Engineer: The target is the bacterial aminoacrylate peracid reductase RutC: MARPVRVGNLVEVSGTAAADEQGNILGGDDYYEQTKAALRIIGEGLGQLGAFLEHVVRTRVYLRDPGRWEDAGRAHGEVFGQIRPANTIVGVAGFVDPRILVEVEATAVVEES

The starting binder is an antibody Fv: VH: EVQLVESGGGLVQPGGSLRLSCAASEFTISDYAMSWVRQAPGKGLEWVSVIATGDTTYYADSVKGRFTISRDSSKNTLYLQMNSLRAEDTAVYYCARLGDGGYFEYWGQGTLVTVSS VL: DIQMTQPPSPLFASVGDRVTITCRASQSVAFYLAWYQQKPGKAPKLLIYKADDLASGVPSRFSGSGSETEFTLTISSLQPDDFATYYCQQYLLKPWTFGQGTKVEIK

Computed backbone of the complex, before any changes:
């Protein structure tokens, strides 16, 4: 679940996996589906602090297997293709839960209309 | 149950002003993003404005500079101040509570604003 | 702005029919798509959000599908209470926009 923090107009969403509040993995063993689910959870977290996906200026996508970057990139592009935050996709040695394939973090800047 | 009740609609001349109110019950209005959505007679729905949690506001281009969304947490009430009204602002105005993101989870029954000479 | 297009109204159907209503976006909205039902003289009511999640209290005969630019609302067995106008709405990018509505009329 997303853990957002807001200071002024800056909203930081911590590394978010495709996991519900009960710890079930959403999206199965699929990098695209896990990325999609993580992005849904990030969107919910942004909303709690008065931000929307349009405010996202930075994303980082952490992969268990960086060779699967195209699947994660596809999910990211479906959401952010028009918003175009600065993005990084990198491989990591692992996650706390071995079922997690992807974690995503996001930074948003809220501006008045 | 969540209820939203709009008031303040009526007949106003072009160039006039009107303030709409939306009284909320069974939830605390400041905990949610709140929006106004309008529907011209016989027409579809048009998003007008949103006030997010934390009180950042956003407006459709057609109303920007003329309309102001606000809320008063002590009265649990959302407002829309409408200035420089035009004939094309004639519509039923709905108050809505947002879900997670920009969809409208609960709606009031609306209040009619008619802008006519 | 993202334009949302629905088929021309009205759509005629009989009680018991399977009814499908489509919605097309002018550019990808991912899964940020909602469906609303509106009856004459009443406020809209949320049916579906996230393209395929059923809102609380909505009968299971309603379902949503699709992603990106093509979406469908399905009523598996039309009931008399389902005579209404149905709107899709994207909520990926402001301004949030609605389709023009599809009116379902019972034959």
């Amino acid at each position: 679940m997303a853990r957002p923090v807001r200071v002024g107009n800056l909203v930081e969403v911590s590394g978010t996996a495709a996991a519900d509040e009960q710890g079930n993995i959403l999206g199965g063993d699929d990098y695209y589906e896990q990325t999609k689910a993580a992005l849904r959870i990030i969107g919910e977290g942004l909303g709690q602090l008065g931000a929307f996906l349009e405010h996202v200026v930075r994303t980082r996508v952490y992969l268990r297997d960086p060779g699967r970057w195209e699947d994660a990139g596809r999910a990211h592009g479906e959401v952010f293709g028009q918003i175009r935050p600065a993005n990084t996709i990198v491989g990591v040695a692992g996650f706390v839960d071995p079922r997690i394939l992807v974690e995503v973090e996001a930074t948003a800047v809220v501006e008045e209309s | 149950e969540v209820q939203l009740v709009e008031s303040g609609g009526g007949l106003v001349q072009p160039g006039g002003s009107l303030r709409l109110s939306c009284a909320a019950s069974e939830f605390t209005i400041s905990d949610y993003a709140m929006s106004w959505v309008r529907q011209a007679p016989g027409k579809g729905l048009e998003w007008v404005s949103v006030i997010a949690t934390g009180d950042t506001t956003y407006y459709a281009d057609s109303v920007k500079g003329r309309f102001t969304i606000s809320r008063d947490s002590s009265k649990n009430t959302l407002y829309l101040q409408m200035n420089s009204l035009r004939a094309e602002d004639t519509a039923v105005y709905y108050c809505a509570r947002l879900g997670d993101g920009g969809y409208f989870e609960y709606w009031g029954q609306g209040t009619l604003v008619t802008v006519s000479s | 702005d993202i334009q949302m297009t629905q088929p021309p109204s009205p759509l005629f159907a009989s009680v018991g029919d399977r009814v499908t209503i489509t919605c097309r976006a002018s550019q990808s909205v991912a899964f940020y798509l909602a469906w609303y039902q509106q009856k004459p003289g009443k406020a809209p009511k949320l049916l579906i959000y996230k393209a395929d999640d059923l809102a609380s209290g909505v009968p299971s005969r309603f379902s949503g599908s699709g992603s990106e630019t093509e979406f469908t609302l399905t009523i598996s067995s039309l009931q008399p209470d389902d005579f209404a106008t149905y709107y899709c709405q994207q909520y990926l990018l402001k301004p949030w926009t609605f389709g023009q509505g599809t009116k379902v009329e019972i034959k």

Where does it sit?

Analyst: On a largely helical surface. The heavy chain (HC) meets target G50, F52 and the tail from V110 to S113. The light chain (LC) covers R40, E54, V79, Q82 and I83, and both reach E44. Numbering is sequential along each chain, and residues without a chain label are the target's. All structures and effects on binding here are computed, not measured. Each variant is built on and compared with the template, the best design so far.

Engineer: True or false: with HC D100P/LC L93Y, predicted binding falls below the template's.

Analyst: True, far below. HC D100 lies against E44, and LC L93 against E54, Q82 and I83, but the variant has no reliable placement. Proline may constrain the loop or tyrosine may crowd its neighbours.

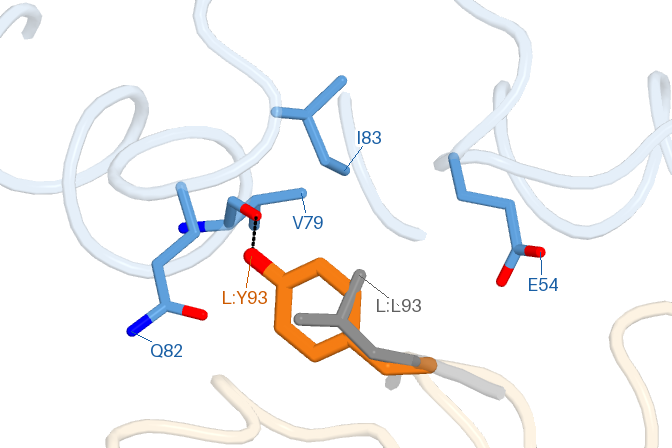
LC L93Y near E54, Q82 and I83, with the old side chain gray, the new one orange and target residues blue. Throughout, dashed lines are the polar contacts of just the one model drawn; a bond that most other predictions lack is treated as absent in the text.

Engineer: What does HC T53S/LC F31H do to predicted affinity?

Analyst: Lowers it sharply. In the template, HC T53 hydrogen-bonds to the G50 backbone and LC F31 rests on K36 and R40. Both mutations remove nonpolar surface, which may matter, but no dependable complex emerges to show how.

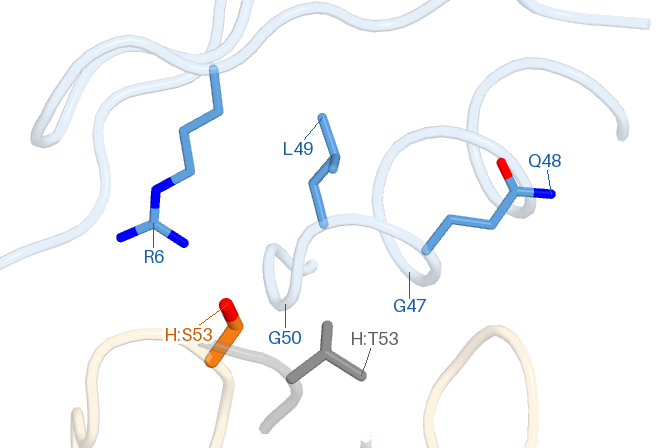
HC T53S near Q48, L49 and G50.

Engineer: Is HC T56N/HC G102Y predicted to be favourable?

Analyst: Yes, favourable. In CDR-H2, HC N56 keeps the V110 contact, trades E112 for S113 and hydrogen-bonds to the E111 backbone. In CDR-H3, where glycine makes no lasting contact, HC Y102 covers G47, A51 and F52 and hydrogen-bonds to the backbone of the first two. Target G47 has no side chain, which plausibly leaves room for a ring. Either mutation could drive the gain, and both enter the template.

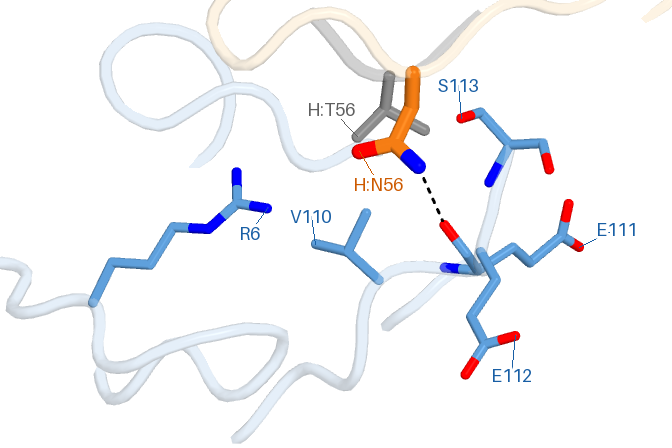
HC T56N beside the target's V110 to S113.

Engineer: True or false: LC Y32H/LC L92V changes predicted binding very little.

Analyst: False; it deteriorates badly, leaving no trustworthy pose. LC Y32 sits on L53 and V79, while LC L92 only grazes that area. Histidine may suit this greasy patch poorly, though valine could also be responsible.

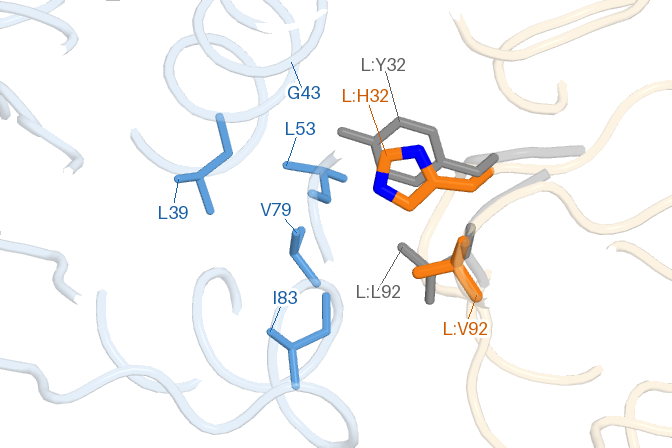
LC Y32H/LC L92V near L53, V79 and I83.

Engineer: Does HC T53V bring stronger predicted binding?

Analyst: Yes, and it joins the template. Swapping hydroxyl for methyl gives up the hydrogen bond to G50 and leaves only glancing contacts with R6 and G47 through G50. The contacts don't explain the gain, although valine may be cheaper to shield from water.

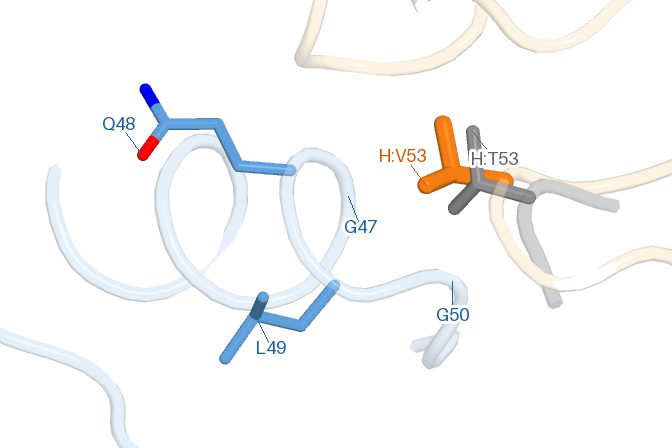
HC T53V beside G47, Q48, L49 and G50.

Engineer: What would you expect from LC L92R/LC L93F?

Analyst: Probably much weaker binding. Both CDR-L3 leucines give way to larger side chains, one of them charged. Crowding near E54, Q82 and I83 is conceivable, but the variant's position is too uncertain to tell.

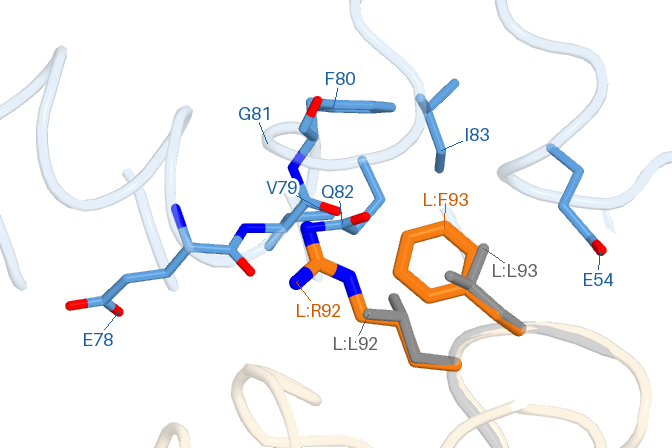
LC L92R/LC L93F laid onto the template's pose, near E54, V79, Q82 and I83.

Engineer: True or false: HC V53L/LC L92I is predicted to bind less well than the template.

Analyst: False; it binds about as well. HC L53 settles against Q48 and LC I92 against V79, firming up light contacts, while LC K94 loses its packing on E54. Both positions seem to tolerate these aliphatic swaps, and the template stays.

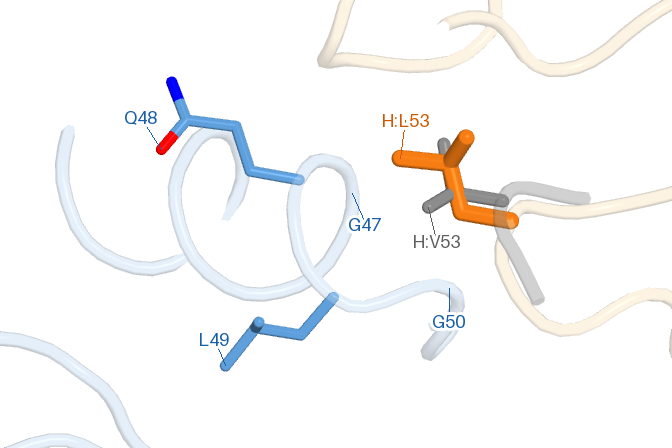
HC V53L beside G47, Q48 and L49.

Engineer: Tell me what HC N56Y/LC L93H does to modelled affinity.

Analyst: Lowers it greatly, with no credible pose. The mutations remove the amide that bonds to the E111 backbone and the leucine lying on Q82 and I83. Either ring might fit poorly.

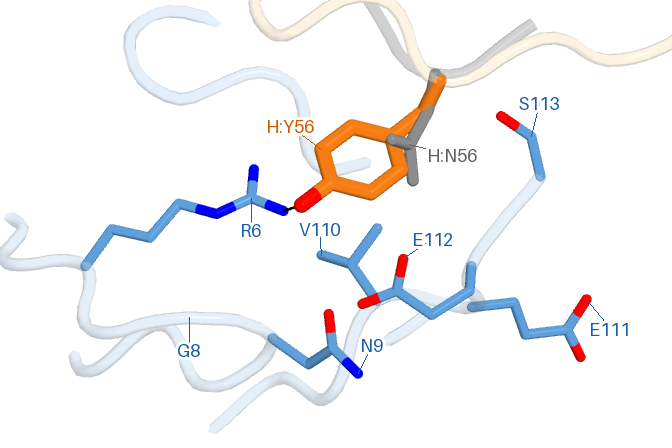
HC N56Y near V110, E111 and S113.

Engineer: Is LC Y32F/LC K50Y a favourable change in the predictions?

Analyst: Yes, strongly, and both are carried forward. LC F32 keeps the contacts with L53 and V79. In CDR-L2, LC Y50 replaces a salt bridge to E44 with a hydrogen bond and lies across both R40 and E44, while LC D53 gains a salt bridge to R40. A neutral ring may suit this oppositely charged pair better than lysine, which attracts one but repels the other.

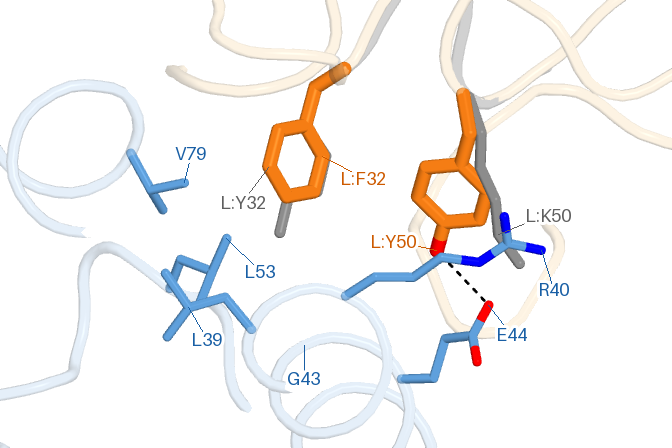
LC Y32F/LC K50Y near R40, E44, L53 and V79.

Engineer: True or false: HC N56I/LC Y50W leaves predicted binding nearly unchanged.

Analyst: False; it deteriorates. LC W50 keeps tyrosine's contacts with R40 and E44. HC I56 touches V110 and E112 but loses the bond to the E111 backbone, and HC Y58 lets go of E111 too. That loss or tryptophan's bulk could be the cause.

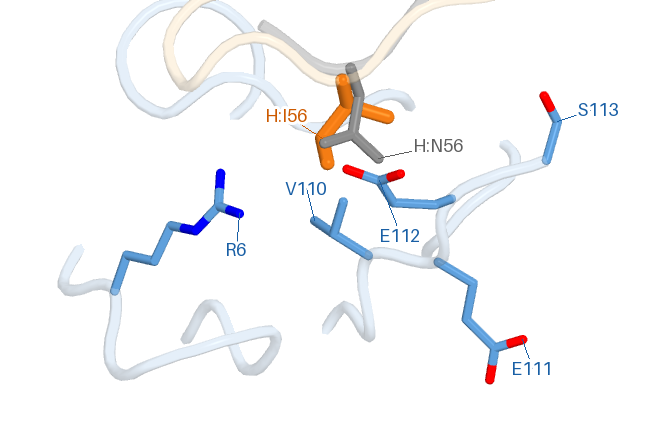
HC N56I near V110, E111 and E112.

Engineer: Does HC Y102G/LC Y50K strengthen modelled binding?

Analyst: No, it weakens markedly. Reverting both strips the ring from G47, A51 and F52 and leaves LC K50 with only its salt bridge to E44. At least one of these tyrosines appears important.

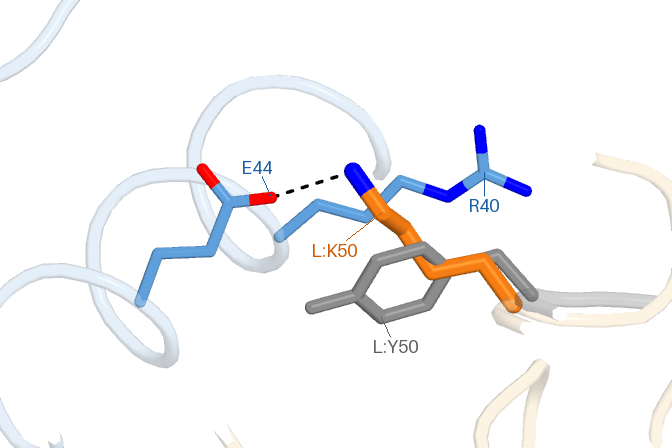
LC Y50K beside R40 and E44.

Engineer: What do you expect HC Y102F/LC L93F to do?

Analyst: Probably weaken binding. HC F102 still covers G47 and F52 but loses A51, hydrogen bond included. LC F93 touches the same residues as leucine, so a ring can be placed there, though perhaps less comfortably. The two effects aren't separated.

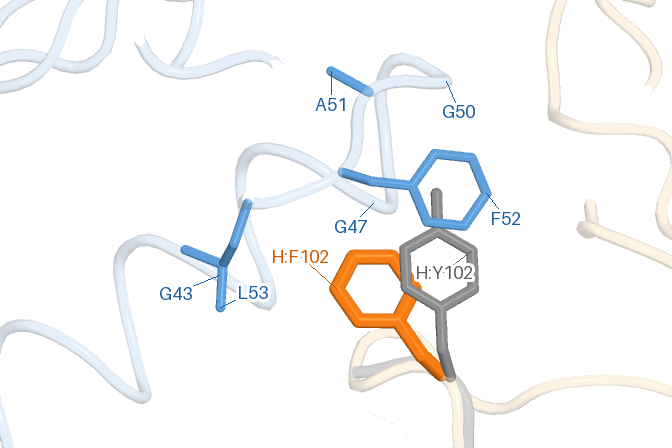
HC Y102F near G47, A51 and F52.

Engineer: True or false: HC Y102H reduces predicted binding.

Analyst: False; it roughly matches the template, which stays. Histidine keeps only the F52 contact, so the bond to A51 looks dispensable. A ring against F52 may be enough.

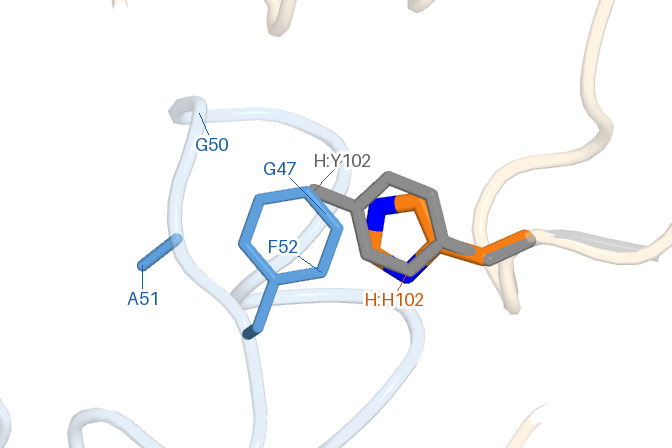
HC Y102H near G47, A51 and F52.

Engineer: What does HC N56I/HC D100Y do to computed affinity?

Analyst: Leaves it about unchanged, so neither is adopted. HC I56 trades the backbone bond for packing on E111 and S113. HC Y100 touches E44 and Q48 as aspartate does, without the hydrogen bond to Q48. This hints that tryptophan caused the drop with HC N56I/LC Y50W, unless removing an acid beside E44 compensates here.

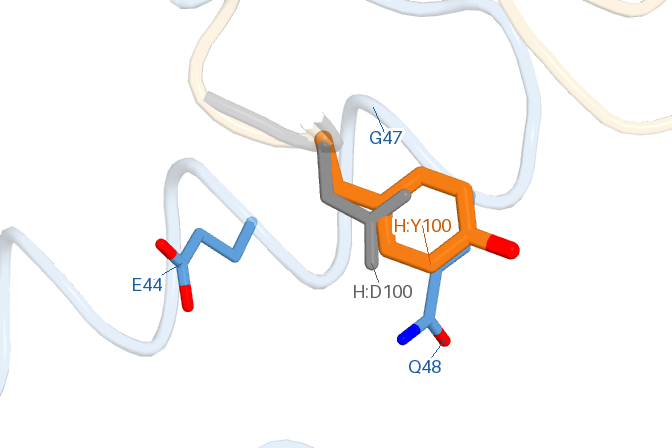
HC D100Y near E44, G47 and Q48.

Engineer: Is LC Y50Q/LC L93V predicted to help?

Analyst: No, it is very unfavourable. LC Q50 hydrogen-bonds to both R40 and E44 but no longer packs on E44, and the shorter LC V93 loses Q82. Hydrogen bonds apparently cannot make up for the lost coverage, whichever position matters more.

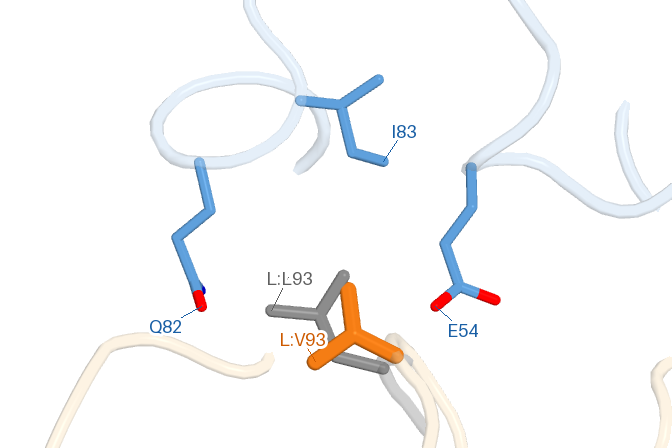
LC L93V near E54, Q82 and I83.

Engineer: True or false: HC G101P/LC W96Y has little effect on predicted binding.

Analyst: False; it gets worse. HC G101 just brushes E44, whereas proline presses on G43. LC Y96 still meets F52, with a smaller ring, and HC Y58 loses E111. A stiffer CDR-H3 or thinner cover over F52 could explain it.

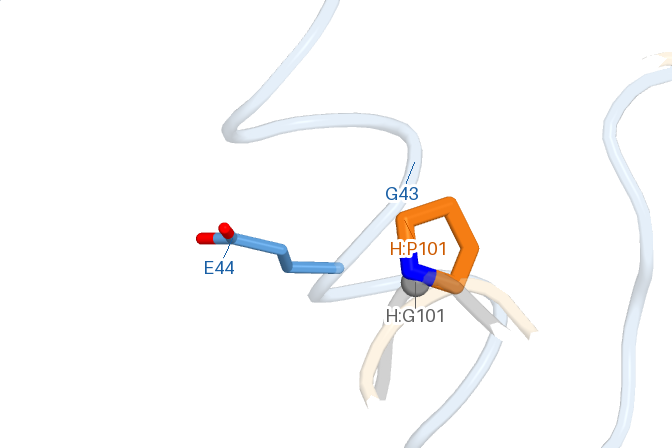
HC G101P beside G43 and E44.

Engineer: Does HC Y102H/LC F32Y give stronger predicted binding?

Analyst: No; it is about level with the template. HC H102 again keeps just F52, and LC Y32 covers L53 and V79 as phenylalanine does. Since HC Y102H alone is also neutral, that LC hydroxyl seems unimportant, pointing to LC K50Y as the likelier source of the gain it shared with LC Y32F.

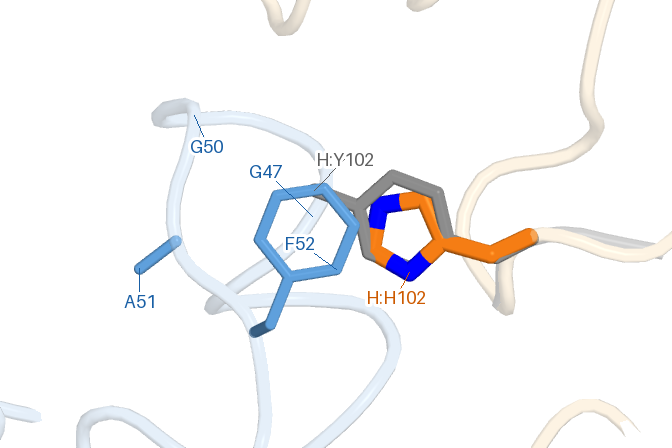
HC Y102H with G47, G50, A51 and F52.

Engineer: And what would you expect of HC Y58Q/LC K94Y?

Analyst: Probably weaker binding. HC Y58 touches F52 and hydrogen-bonds to E111, while glutamine holds no stable contact, and HC N56 loses its E111 bond as well. LC Y94 keeps the packing on F52 and E54 and the backbone bond to E54, but cannot form lysine's salt bridge. Either loss could account for it.

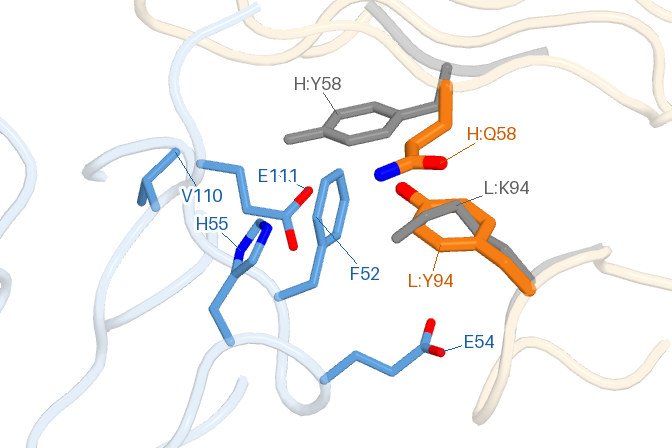
HC Y58Q/LC K94Y near F52, E54, H55 and E111.

Engineer: Which design is best overall?

Analyst: The one with HC T53V/HC T56N/HC G102Y/LC Y32F/LC K50Y. It has a confidently modelled interface and is predicted to bind far better than the start.

Its sequence is: VH: EVQLVESGGGLVQPGGSLRLSCAASEFTISDYAMSWVRQAPGKGLEWVSVIAVGDNTYYADSVKGRFTISRDSSKNTLYLQMNSLRAEDTAVYYCARLGDGYYFEYWGQGTLVTVSS VL: DIQMTQPPSPLFASVGDRVTITCRASQSVAFFLAWYQQKPGKAPKLLIYYADDLASGVPSRFSGSGSETEFTLTISSLQPDDFATYYCQQYLLKPWTFGQGTKVEIK

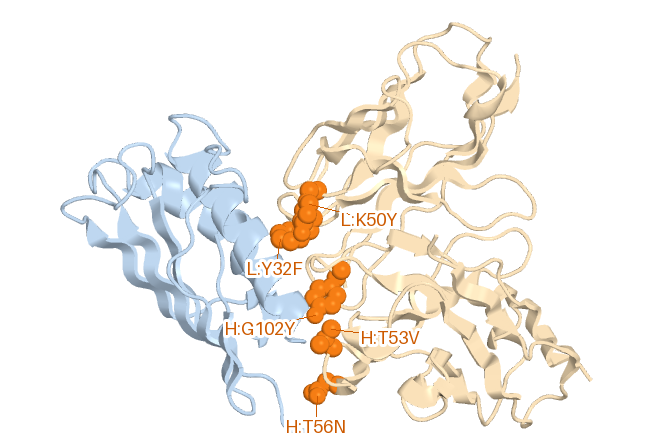
The final complex, with the target pale blue, the binder pale orange and side chains that differ from the start as orange spheres.

Engineer: So what does this target want from a binder?

Analyst: The predictions favour rings over its exposed side chains. Target F52 is surrounded by HC Y58, LC W96 and HC 102, where tyrosine or histidine serves. R40 and E44 suit tyrosine at LC 50, with LC D53 pairing with R40. The L53 and V79 patch takes phenylalanine or tyrosine at LC 32.

Around these, the predictions favour valine or leucine over threonine at HC 53, leucine at LC 93 against Q82 and I83, and lysine at LC 94 for E54. HC N56 bonds to the E111 backbone, though isoleucine can be tolerated there.

They discourage prolines at HC 100 and 101, histidine at LC 31 or 32, replacing LC Y50 and any of the tried swaps at LC 93. Those mutations all come in pairs, so each warning is tentative, and whether any design really binds remains unknown.